# Antibody side chains at a loop and its flanking helices in VapI

An arginine in a short loop between two helices marked the binding site on the target, the plasmid maintenance system antidote protein VapI from Micrococcales. The binder was an antibody Fv. All structures and binding outcomes described here were computed rather than measured.

Target sequence: MPNRNGSTLLDRTVAGEVRAEIARHRDVSVSHIAEALDIRRATLSARLNGHVPFSPSLLSDVAQLLGTSASALTARAEALIANSDRASA

Starting design: VH: QVQLVQSGAEVKKPGSSVKVSCKASGYNLSDDYMHWVRQAPGQGLEWIGYIYLFLGQTEYNQNFKDKATITADESTNTAYMELSSLRSEDTAFYFCARGAGARLYWGQGTTVTVSS VL: DIQLTQSPSSLSASVGDRVTMSCKSSQSIYSSVQKKDLLAWYQQKPGKAPKLLIYWASTLESGVPSRFSGSGSGTDFTLTISSLQPEDIATYYCHQGSVPSTFGGGTKLEIK

Co-folded model of the target and the binder:
Amino acid sequence: MPNRNGSTLLDRTVAGEVRAEIARHRDVSVSHIAEALDIRRATLSARLNGHVPFSPSLLSDVAQLLGTSASALTARAEALIANSDRASA
Amino acid sequence: QVQLVQSGAEVKKPGSSVKVSCKASGYNLSDDYMHWVRQAPGQGLEWIGYIYLFLGQTEYNQNFKDKATITADESTNTAYMELSSLRSEDTAFYFCARGAGARLYWGQGTTVTVSS
Amino acid sequence: DIQLTQSPSSLSASVGDRVTMSCKSSQSIYSSVQKKDLLAWYQQKPGKAPKLLIYWASTLESGVPSRFSGSGSGTDFTLTISSLQPEDIATYYCHQGSVPSTFGGGTKLEIK
């Protein structure tokens, strides 16, 4: 369900998967990503915290920097939602 | 501008503890790793550990696991390192440093002196 | 843990000299994500915090004079000062940024 800021469960779950990917790569931080992509830290942080959805292009750029893809991260997020739905059923 | 300002010098007795602060400005503390590094007088640099508050992760040099505790407070944008059971060999300069990989940016350092 | 061995431990040179110093790691410090060696060089003057000079083995930090350069790959790395200046008196440390992170023992640079 979307919240009042326009973020859906999928959007927030994608943000969680990006955060998990950052955690796997201890040599990359939020500040490093923002600098590498020439964007404001606040812009990136709002997406990572789930306050604002990632655009497809920003997600792709971030995913590529982390050595993965937007499609892979989205698929992981969808799988997590599907598993959560089964658990609550 | 990004800046790290550490708390002032401390003089402590053996057996006590000390908590050094590192206040960050110009960025959110949670957006970067915060490292702590020790330098005994006239000696080299020794990595103590880090906190990555964004994910609630801490990592420690094995030699400091029972000596140092690294924490942070998002609301004040401040990282902390507490040293317990102080001994004279803990006398050193202690630095906070932000960054990832080998790309670190340092606070000004805090002198901790442990003497009777 | 990855050990970094710096040599020489101290070095004396004249203004204008080309200065080189070595850092050797006990194993690879290559990051597959960043596609770079996680080797940095820091300059430290007495009573001051270390200052970043070089990261990714050979990338010059913004604002650092171009007389500083880094080279090497794998496990053997070199810091070079092409023409030594009086303000370059310092101790130089290499650092590897994997976890746990480690520093070399330092090279103390003095002017004759």
């Amino acid at each position: 369900m979307p919240n009042r800021n326009g973020s859906t469960l999928l959007d927030r779950t994608v943000a969680g998967e990006v955060r998990a990917e950052i955690a796997r790569h201890r040599d990359v931080s939020v500040s490093h990503i923002a600098e590498a992509l020439d964007i404001r830290r606040a812009t990136l942080s709002a997406r990572l915290n789930g306050h604002v959805p990632f655009s497809p292009s920003l997600l792709s750029d971030v995913a590529q920097l982390l050595g993965t893809s937007a499609s892979a991260l989205t698929a992981r997020a969808e799988a997590l939602i599907a598993n959560s739905d089964r658990a609550s059923a | 501008q990004v800046q790290l300002v550490q708390s002032g010098a401390e003089v402590k007795k053996p057996g006590s503890s000390v908590k050094v602060s590192c206040k960050a400005s110009g960025y959110n503390l949670s957006d970067d790793y915060m490292h702590w590094v020790r330098q005994a007088p006239g000696q080299g640099l020794e990595w103590i550990g880090y906190i990555y508050l964004f994910l609630g992760q801490t990592e420690y040099n094995q030699n400091f696991k029972d000596k140092a505790t690294i924490t942070a407070d998002e609301s004040t944008n401040t990282a902390y390192m507490e040293l317990s059971s102080l001994r004279s060999e803990d006398t050193a300069f202690y630095f906070c440093a932000r960054g990832a990989g080998a790309r670190l940016y340092w606070g000004q350092g805090t002198t901790v002196t442990v003497s009777s | 843990d990855i050990q970094l061995t710096q040599s020489p431990s101290s070095l004396s040179a004249s203004v204008g000299d080309r200065v080189t110093m070595s850092c050797k790691s006990s194993q690879s410090i290559y990051s597959s994500v960043q596609k770079k060696d996680l080797l940095a060089w820091y300059q430290q003057k007495p009573g001051k915090a270390p200052k970043l000079l070089i990261y990714w083995a050979s990338t010059l930090e913004s604002g650092v004079p171009s007389r500083f350069s880094g080279s090497g790959s794998g496990t053997d790395f070199t810091l070079t000062i092409s023409s030594l200046q009086p303000e370059d008196i310092a101790t130089y440390y290499c650092h590897q940024g994997s976890v746990p992170s480690t520093f070399g023992g330092g090279t103390k640079l003095e002017i004759k």

Binder residues carry the prefix H: (heavy chain) or L: (light chain) and are numbered sequentially along each chain. Residues without a prefix belong to the target.

In the starting model, that arginine, R26, formed a salt bridge with H:E59 and lay against H:Y33 and L:V99. The loop continued through D27, V28 and S29 into a helix beginning with V30 and S31. A script chose the replacements, and each candidate was built from, and compared with, the running best.

## The target loop and its flanks

Candidate 1 carried H:D31→L/H:D32→A. H:D31 had rested on V30 and shared a backbone hydrogen bond with it, while H:D32 had hydrogen-bonded to S29 and S31. Per the model, the pair probably impaired recognition of the target, and it was discarded. No reliable pose emerged. Losing the bonds to the serines was a plausible cause, although the two replacements were not separated.

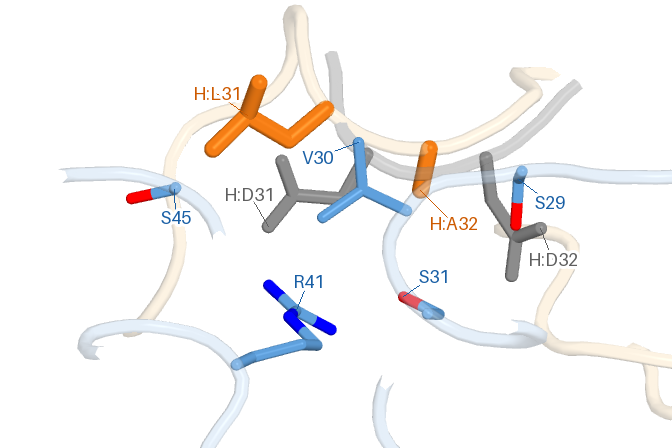
H:D31→L/H:D32→A near S29, V30, S31 and R41, with old side chains in gray, new ones in orange and target residues in blue. The close-ups each come from a single predicted structure, whose polar contacts are dashed; a bond that most other predictions lack is treated as absent in the text.

Candidate 2 examined H:G101→R, at a CDR-H3 glycine that had grazed D27. The predicted call was reduced binding, and the glycine was kept. The complex could not be placed with confidence. An arginine might in principle pair with D27, but the result suggested that this position lacked room for a long side chain or needed the backbone freedom of glycine.

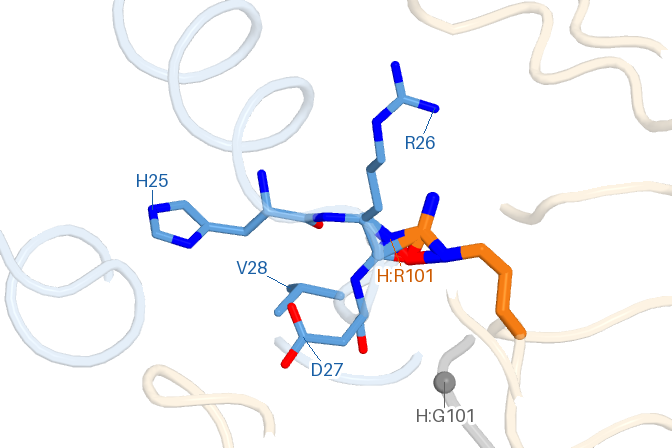
H:G101→R with target residues H25, R26, D27 and V28.

Candidate 3 introduced L:S31→N in CDR-L1, where the serine had hydrogen-bonded to D27. Carrying it, the Fv was predicted to bind about as well as the running best, which stayed in place. The asparagine only brushed D27, and L:Q34 lost its bond to the D27 backbone. H:R98 also ceased to sit near the like-charged R41, which may have offset those losses.

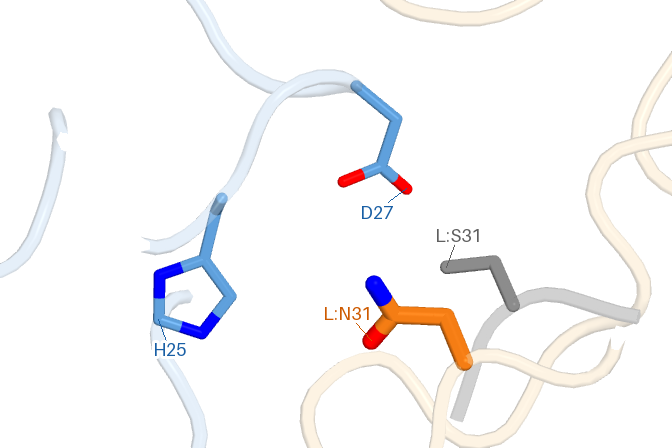
L:S31→N with target residues H25 and D27.

Two changes were made in candidate 4: H:L55→Q/L:S31→Y. The CDR-H2 leucine had packed against R19 and A23, and the serine had bonded to D27. The computed outcome for binding was a decline, and neither was retained. No dependable structure was obtained. Glutamine may have weakened a nonpolar contact with the helix, or tyrosine may have crowded the loop.

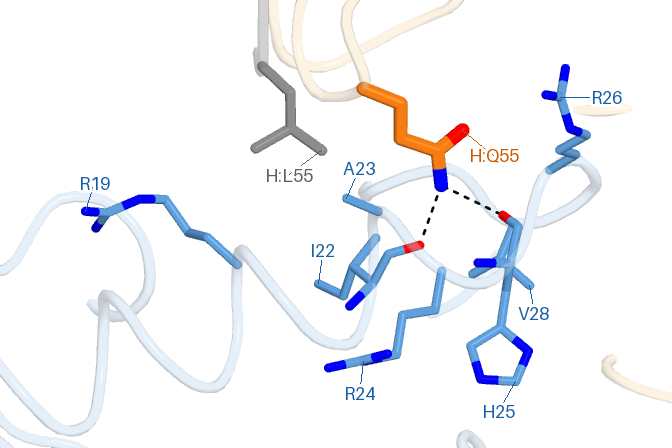
H:L55→Q with target residues including R19, I22, A23 and R26.

Candidate 5 carried H:Q57→W, at a CDR-H2 glutamine in marginal contact with A23. Per the model, this probably left recognition of the target intact, and the running best was unchanged. The tryptophan lay against A23 and R26. This edge of the site apparently had room for a large ring but offered little reward for the added packing.

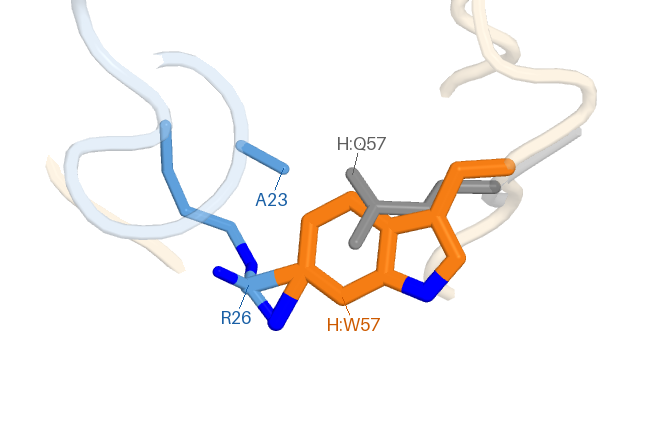
H:Q57→W with target residues A23 and R26.

Candidate 6 examined H:A100→P/L:Q34→T. The alanine had lightly touched S29, whereas the glutamine had bonded to the D27 backbone and leaned on the target histidine H32. The predicted call was weaker binding, so the pair was dropped. The bound arrangement was uncertain. Threonine may have been too short to reach the glutamine's partners, or proline may have distorted CDR-H3.

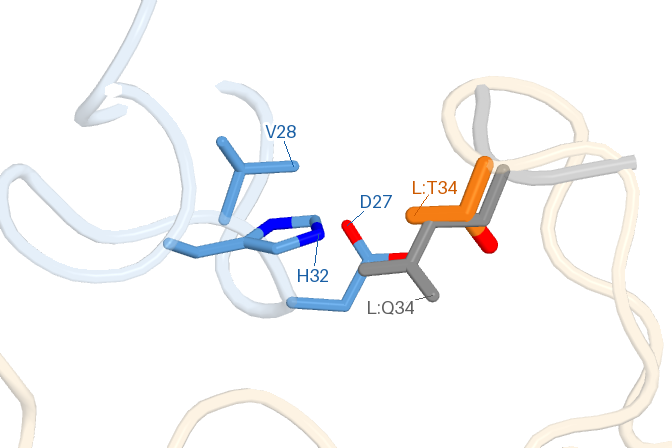
L:Q34→T, with the variant laid onto the earlier design's pose, beside target residues D27, V28 and H32.

Candidate 7 introduced H:D32→L alone, at the CDR-H1 aspartate that had bonded to S29 and S31. With it, the Fv was expected to be a weaker binder than the running best, and the aspartate stayed. No trustworthy pose was found. Leucine resembles aspartate in shape but its side chain cannot accept hydrogen bonds, which pointed to a need for the carboxylate beside these serines.

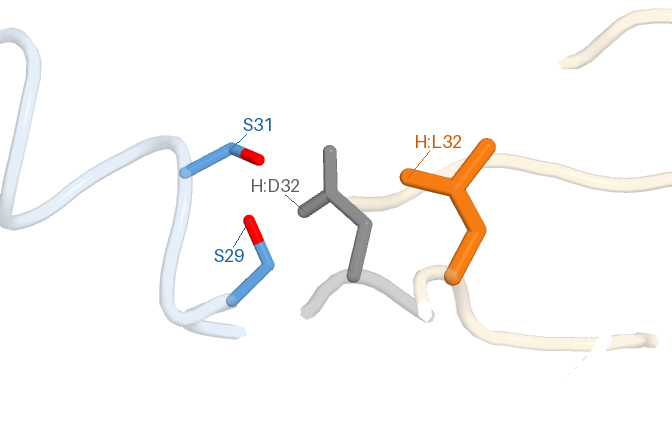
H:D32→L with target residues S29 and S31.

## The rim of the interface and its central loops

One change was made in candidate 8: H:R98→F, at a CDR-H3 arginine that had stood close to the positive charge of R41. The computed outcome for binding was essentially no change, and it was not adopted. The phenylalanine found no lasting target contact, and L:S31 lost its bond to D27. Any relief of repulsion seemed either small or cancelled by that loss.

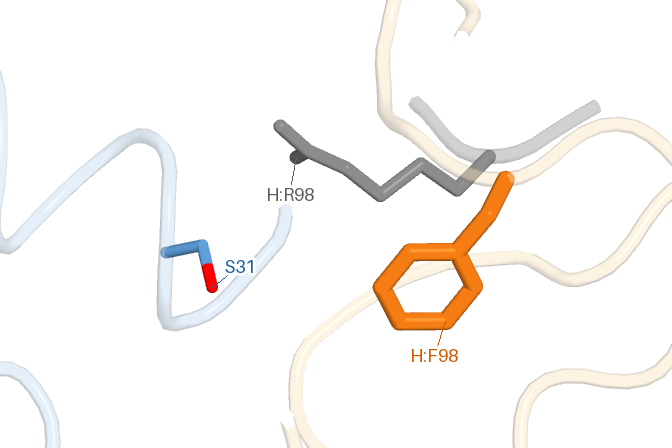
H:R98→F with target residue S31.

Candidate 9 carried L:S32→P, at a CDR-L1 serine with no persistent target contact. Per the model, this probably enhanced recognition of the target, and the candidate became the running best. The proline made no steady contact either, but H:D31 gained a salt bridge with R41, and H:R98 no longer lay near that arginine. Local contacts did not explain the gain. Proline restricts the backbone and may have steadied the loop bearing L:S31, L:V33 and L:Q34.

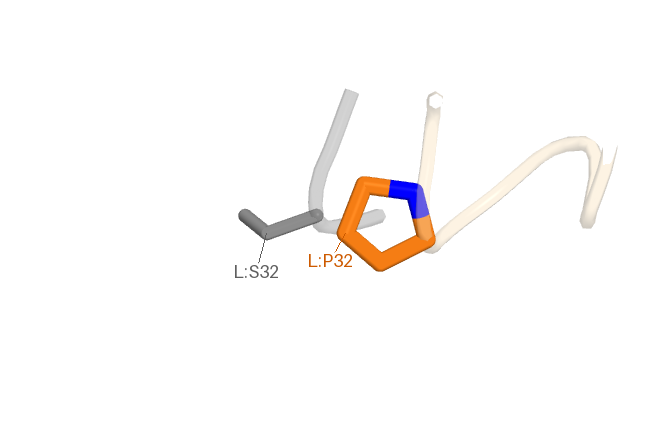
L:S32→P, with no target residue close enough to be drawn.

Candidate 10 examined H:D32→T/H:G101→N. In the running best, the aspartate bonded to S29 and the glycine skimmed D27. The predicted call was reduced binding, and both original residues stayed. The model settled on no clear pose. Each position had already resisted a single replacement, so either could have been responsible, even though the new side chains were both modest in size and polar.

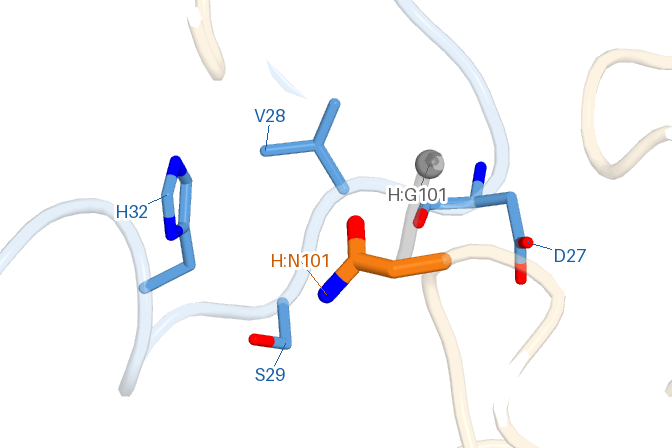
H:G101→N with target residues D27, V28, S29 and H32.

Candidate 11 introduced H:S30→W/L:G97→Y. The serine had made no stable target contact, and the CDR-L3 glycine had only just reached D27. Carrying both, the Fv was predicted to bind more weakly than the running best and was set aside. Its placement on the target was unresolved. One or both rings may have clashed with neighbours or reshaped a loop.

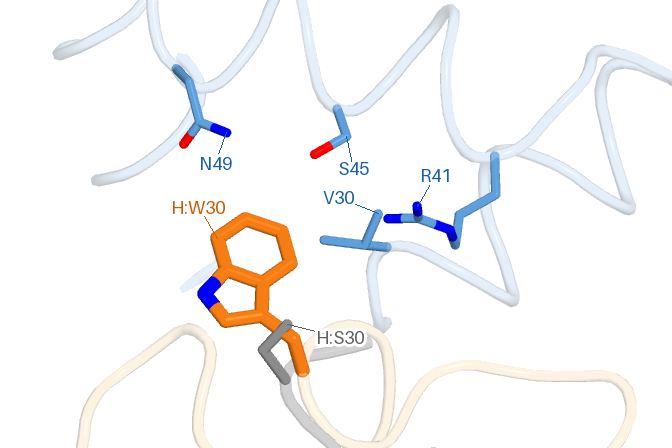
H:S30→W with target residues V30, R41, S45 and N49.

Two changes were made in candidate 12: H:D32→T/H:Y52→A. The aspartate had bonded to S29, while the CDR-H2 tyrosine had covered S29 and hydrogen-bonded to the V30 backbone. The modelled outcome for binding was a decline, and the pair was rejected. No reliable complex was available to inspect. Two partners of S29 had been altered together, and either loss could have loosened the hold on the loop.

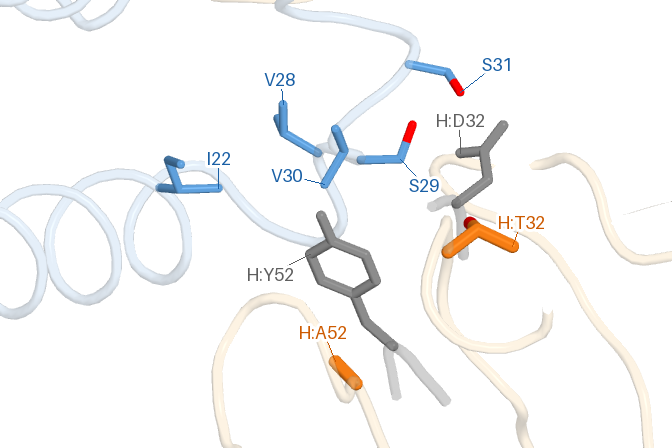
H:D32→T/H:Y52→A with target residues I22, V28, S29, V30 and S31.

Candidate 13 carried H:D32→Y/H:G101→I, again at the aspartate bonded to S29 and the glycine bordering D27. Per the model, this probably impaired recognition of the target severely, and the running best stood. No convincing pose resulted. The drop exceeded that for threonine and asparagine at the same positions, consistent with bulky side chains adding a steric penalty close to the target loop.

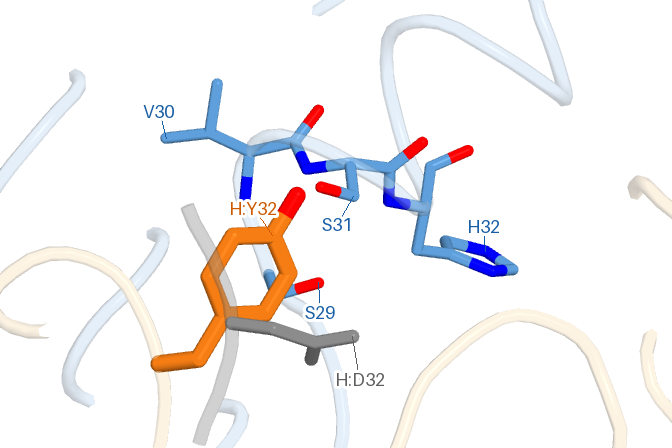
H:D32→Y, with the variant laid onto the earlier design's pose, beside target residues S29, V30, S31 and H32.

## The surface around V30 and R41

Candidate 14 examined H:D31→E/H:A100→F. The aspartate had made backbone hydrogen bonds to S31 and both packed and paired charges with R41, while the alanine had rested on V28. The predicted call was no appreciable effect on binding, and the pair was not carried forward. Glutamate kept the aspartate's contacts and added a backbone bond with V30, and phenylalanine met H32 instead of V28. Similar interactions appeared to have been exchanged for one another.

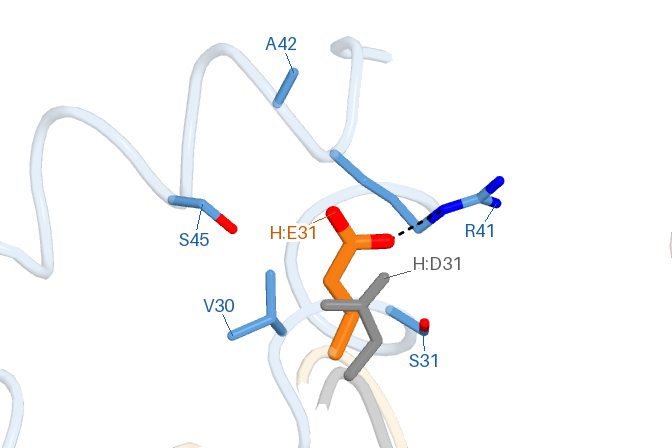
H:D31→E with target residues V30, S31, R41, A42 and S45.

Candidate 15 introduced H:Y52→F/H:L53→P. The tyrosine had lain on S29 and bonded to the V30 backbone, and the leucine had lacked any steady target contact. Carrying both, the Fv was predicted to be a stronger binder than the running best and took its place. H:F52 packed against S29 and V30, while the proline had no lasting partner. H:D31 gained packing and a backbone bond with V30, H:F54 reached N49, and H:A100 left V28. A nonpolar ring may have suited V30, or proline may have favorably shaped CDR-H2, but neither was tested alone.

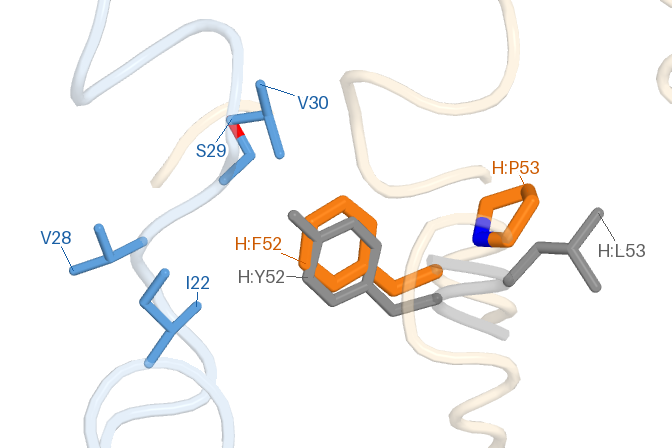
H:Y52→F/H:L53→P with target residues I22, V28, S29 and V30.

One change was made in candidate 16: H:D31→Y. The aspartate had bonded through its backbone to S29, V30 and S31, packed against V30, S31 and R41, and formed a salt bridge with R41. The computed outcome for binding was a large improvement, making this the running best. Tyrosine kept backbone bonds to the same residues and lay against V30, R41 and S45. A broad ring over this surface was apparently worth more than the salt bridge, perhaps because pairing charges requires stripping water from both.

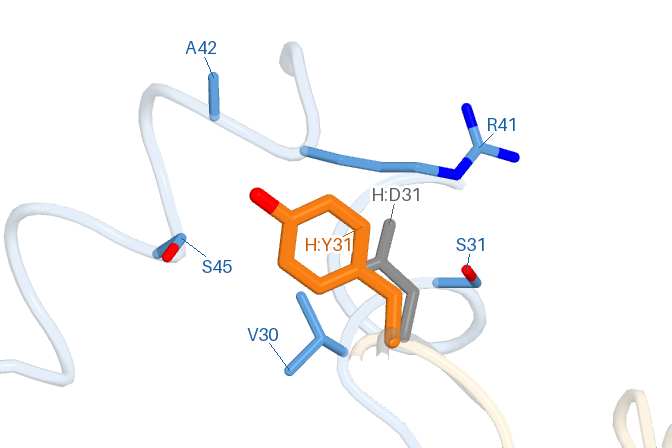
H:D31→Y with target residues V30, S31, R41, A42 and S45.

Candidate 17 carried H:Y31→D/L:V99→I. Besides making its backbone bonds, the tyrosine had covered V30, R41 and S45, and the CDR-L3 valine had touched R26. Per the model, the pair probably impaired recognition of the target, and it was not kept. Aspartate recovered the R41 salt bridge but lacked the contacts with S45 and S29. H:F54 also lost S45, H:Q57 gained packing with A23, and isoleucine met R26 as valine had. Given candidate 16, removal of the ring was the likelier cause.

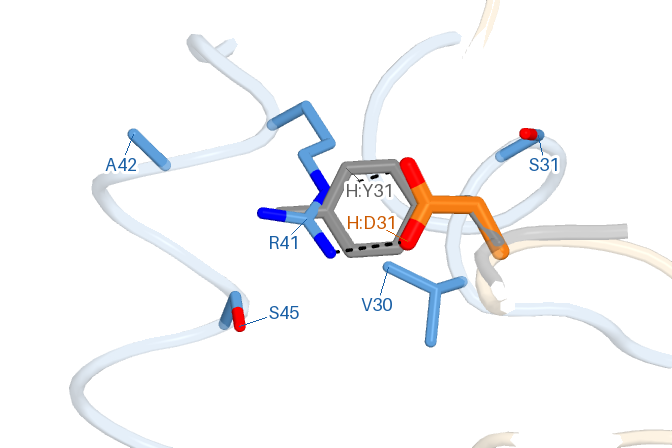
H:Y31→D with target residues V30, S31, R41, A42 and S45.

## The whole interface

The best design overall was candidate 16, which combined H:D31→Y/H:Y52→F/H:L53→P/L:S32→P. It was predicted to bind far better than the starting design, and its interface was modelled with confidence.

Final design: VH: QVQLVQSGAEVKKPGSSVKVSCKASGYNLSYDYMHWVRQAPGQGLEWIGYIFPFLGQTEYNQNFKDKATITADESTNTAYMELSSLRSEDTAFYFCARGAGARLYWGQGTTVTVSS VL: DIQLTQSPSSLSASVGDRVTMSCKSSQSIYSPVQKKDLLAWYQQKPGKAPKLLIYWASTLESGVPSRFSGSGSGTDFTLTISSLQPEDIATYYCHQGSVPSTFGGGTKLEIK

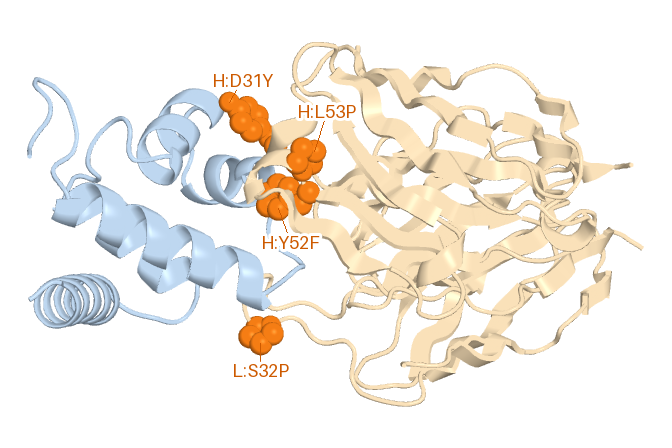
The final complex, with the target in pale blue, the binder in pale orange and side chains that differ from the start as orange spheres.

The predictions favored a binder that held the target loop with polar contacts and covered the adjoining helices with aromatic and aliphatic side chains. The clearest preferences were tyrosine at H:31, over V30, R41 and S45, and aspartate at H:32, bonded to S29 and S31. Proline was favored at L:32, and phenylalanine at H:52 together with proline at H:53.

Other positions carried the modelled interface without being tested singly. H:Y33 lay along the loop, H:F54 covered V30, S45, L48 and N49, H:L55 met R19, I22 and A23, and L:V33 touched H25, V28 and L66. The acidic H:E59 and aliphatic L:V99 engaged R26, while the polar L:Q34 and aliphatic L:L38 engaged D27.

The predictions argued against replacing H:D32 or H:G101, especially with bulky residues, and against adding large rings at H:30 and L:97 together. Tryptophan at H:57 and asparagine at L:31 brought no predicted benefit, nor did phenylalanine in place of H:R98, whose charge still lay near R41 in the best design.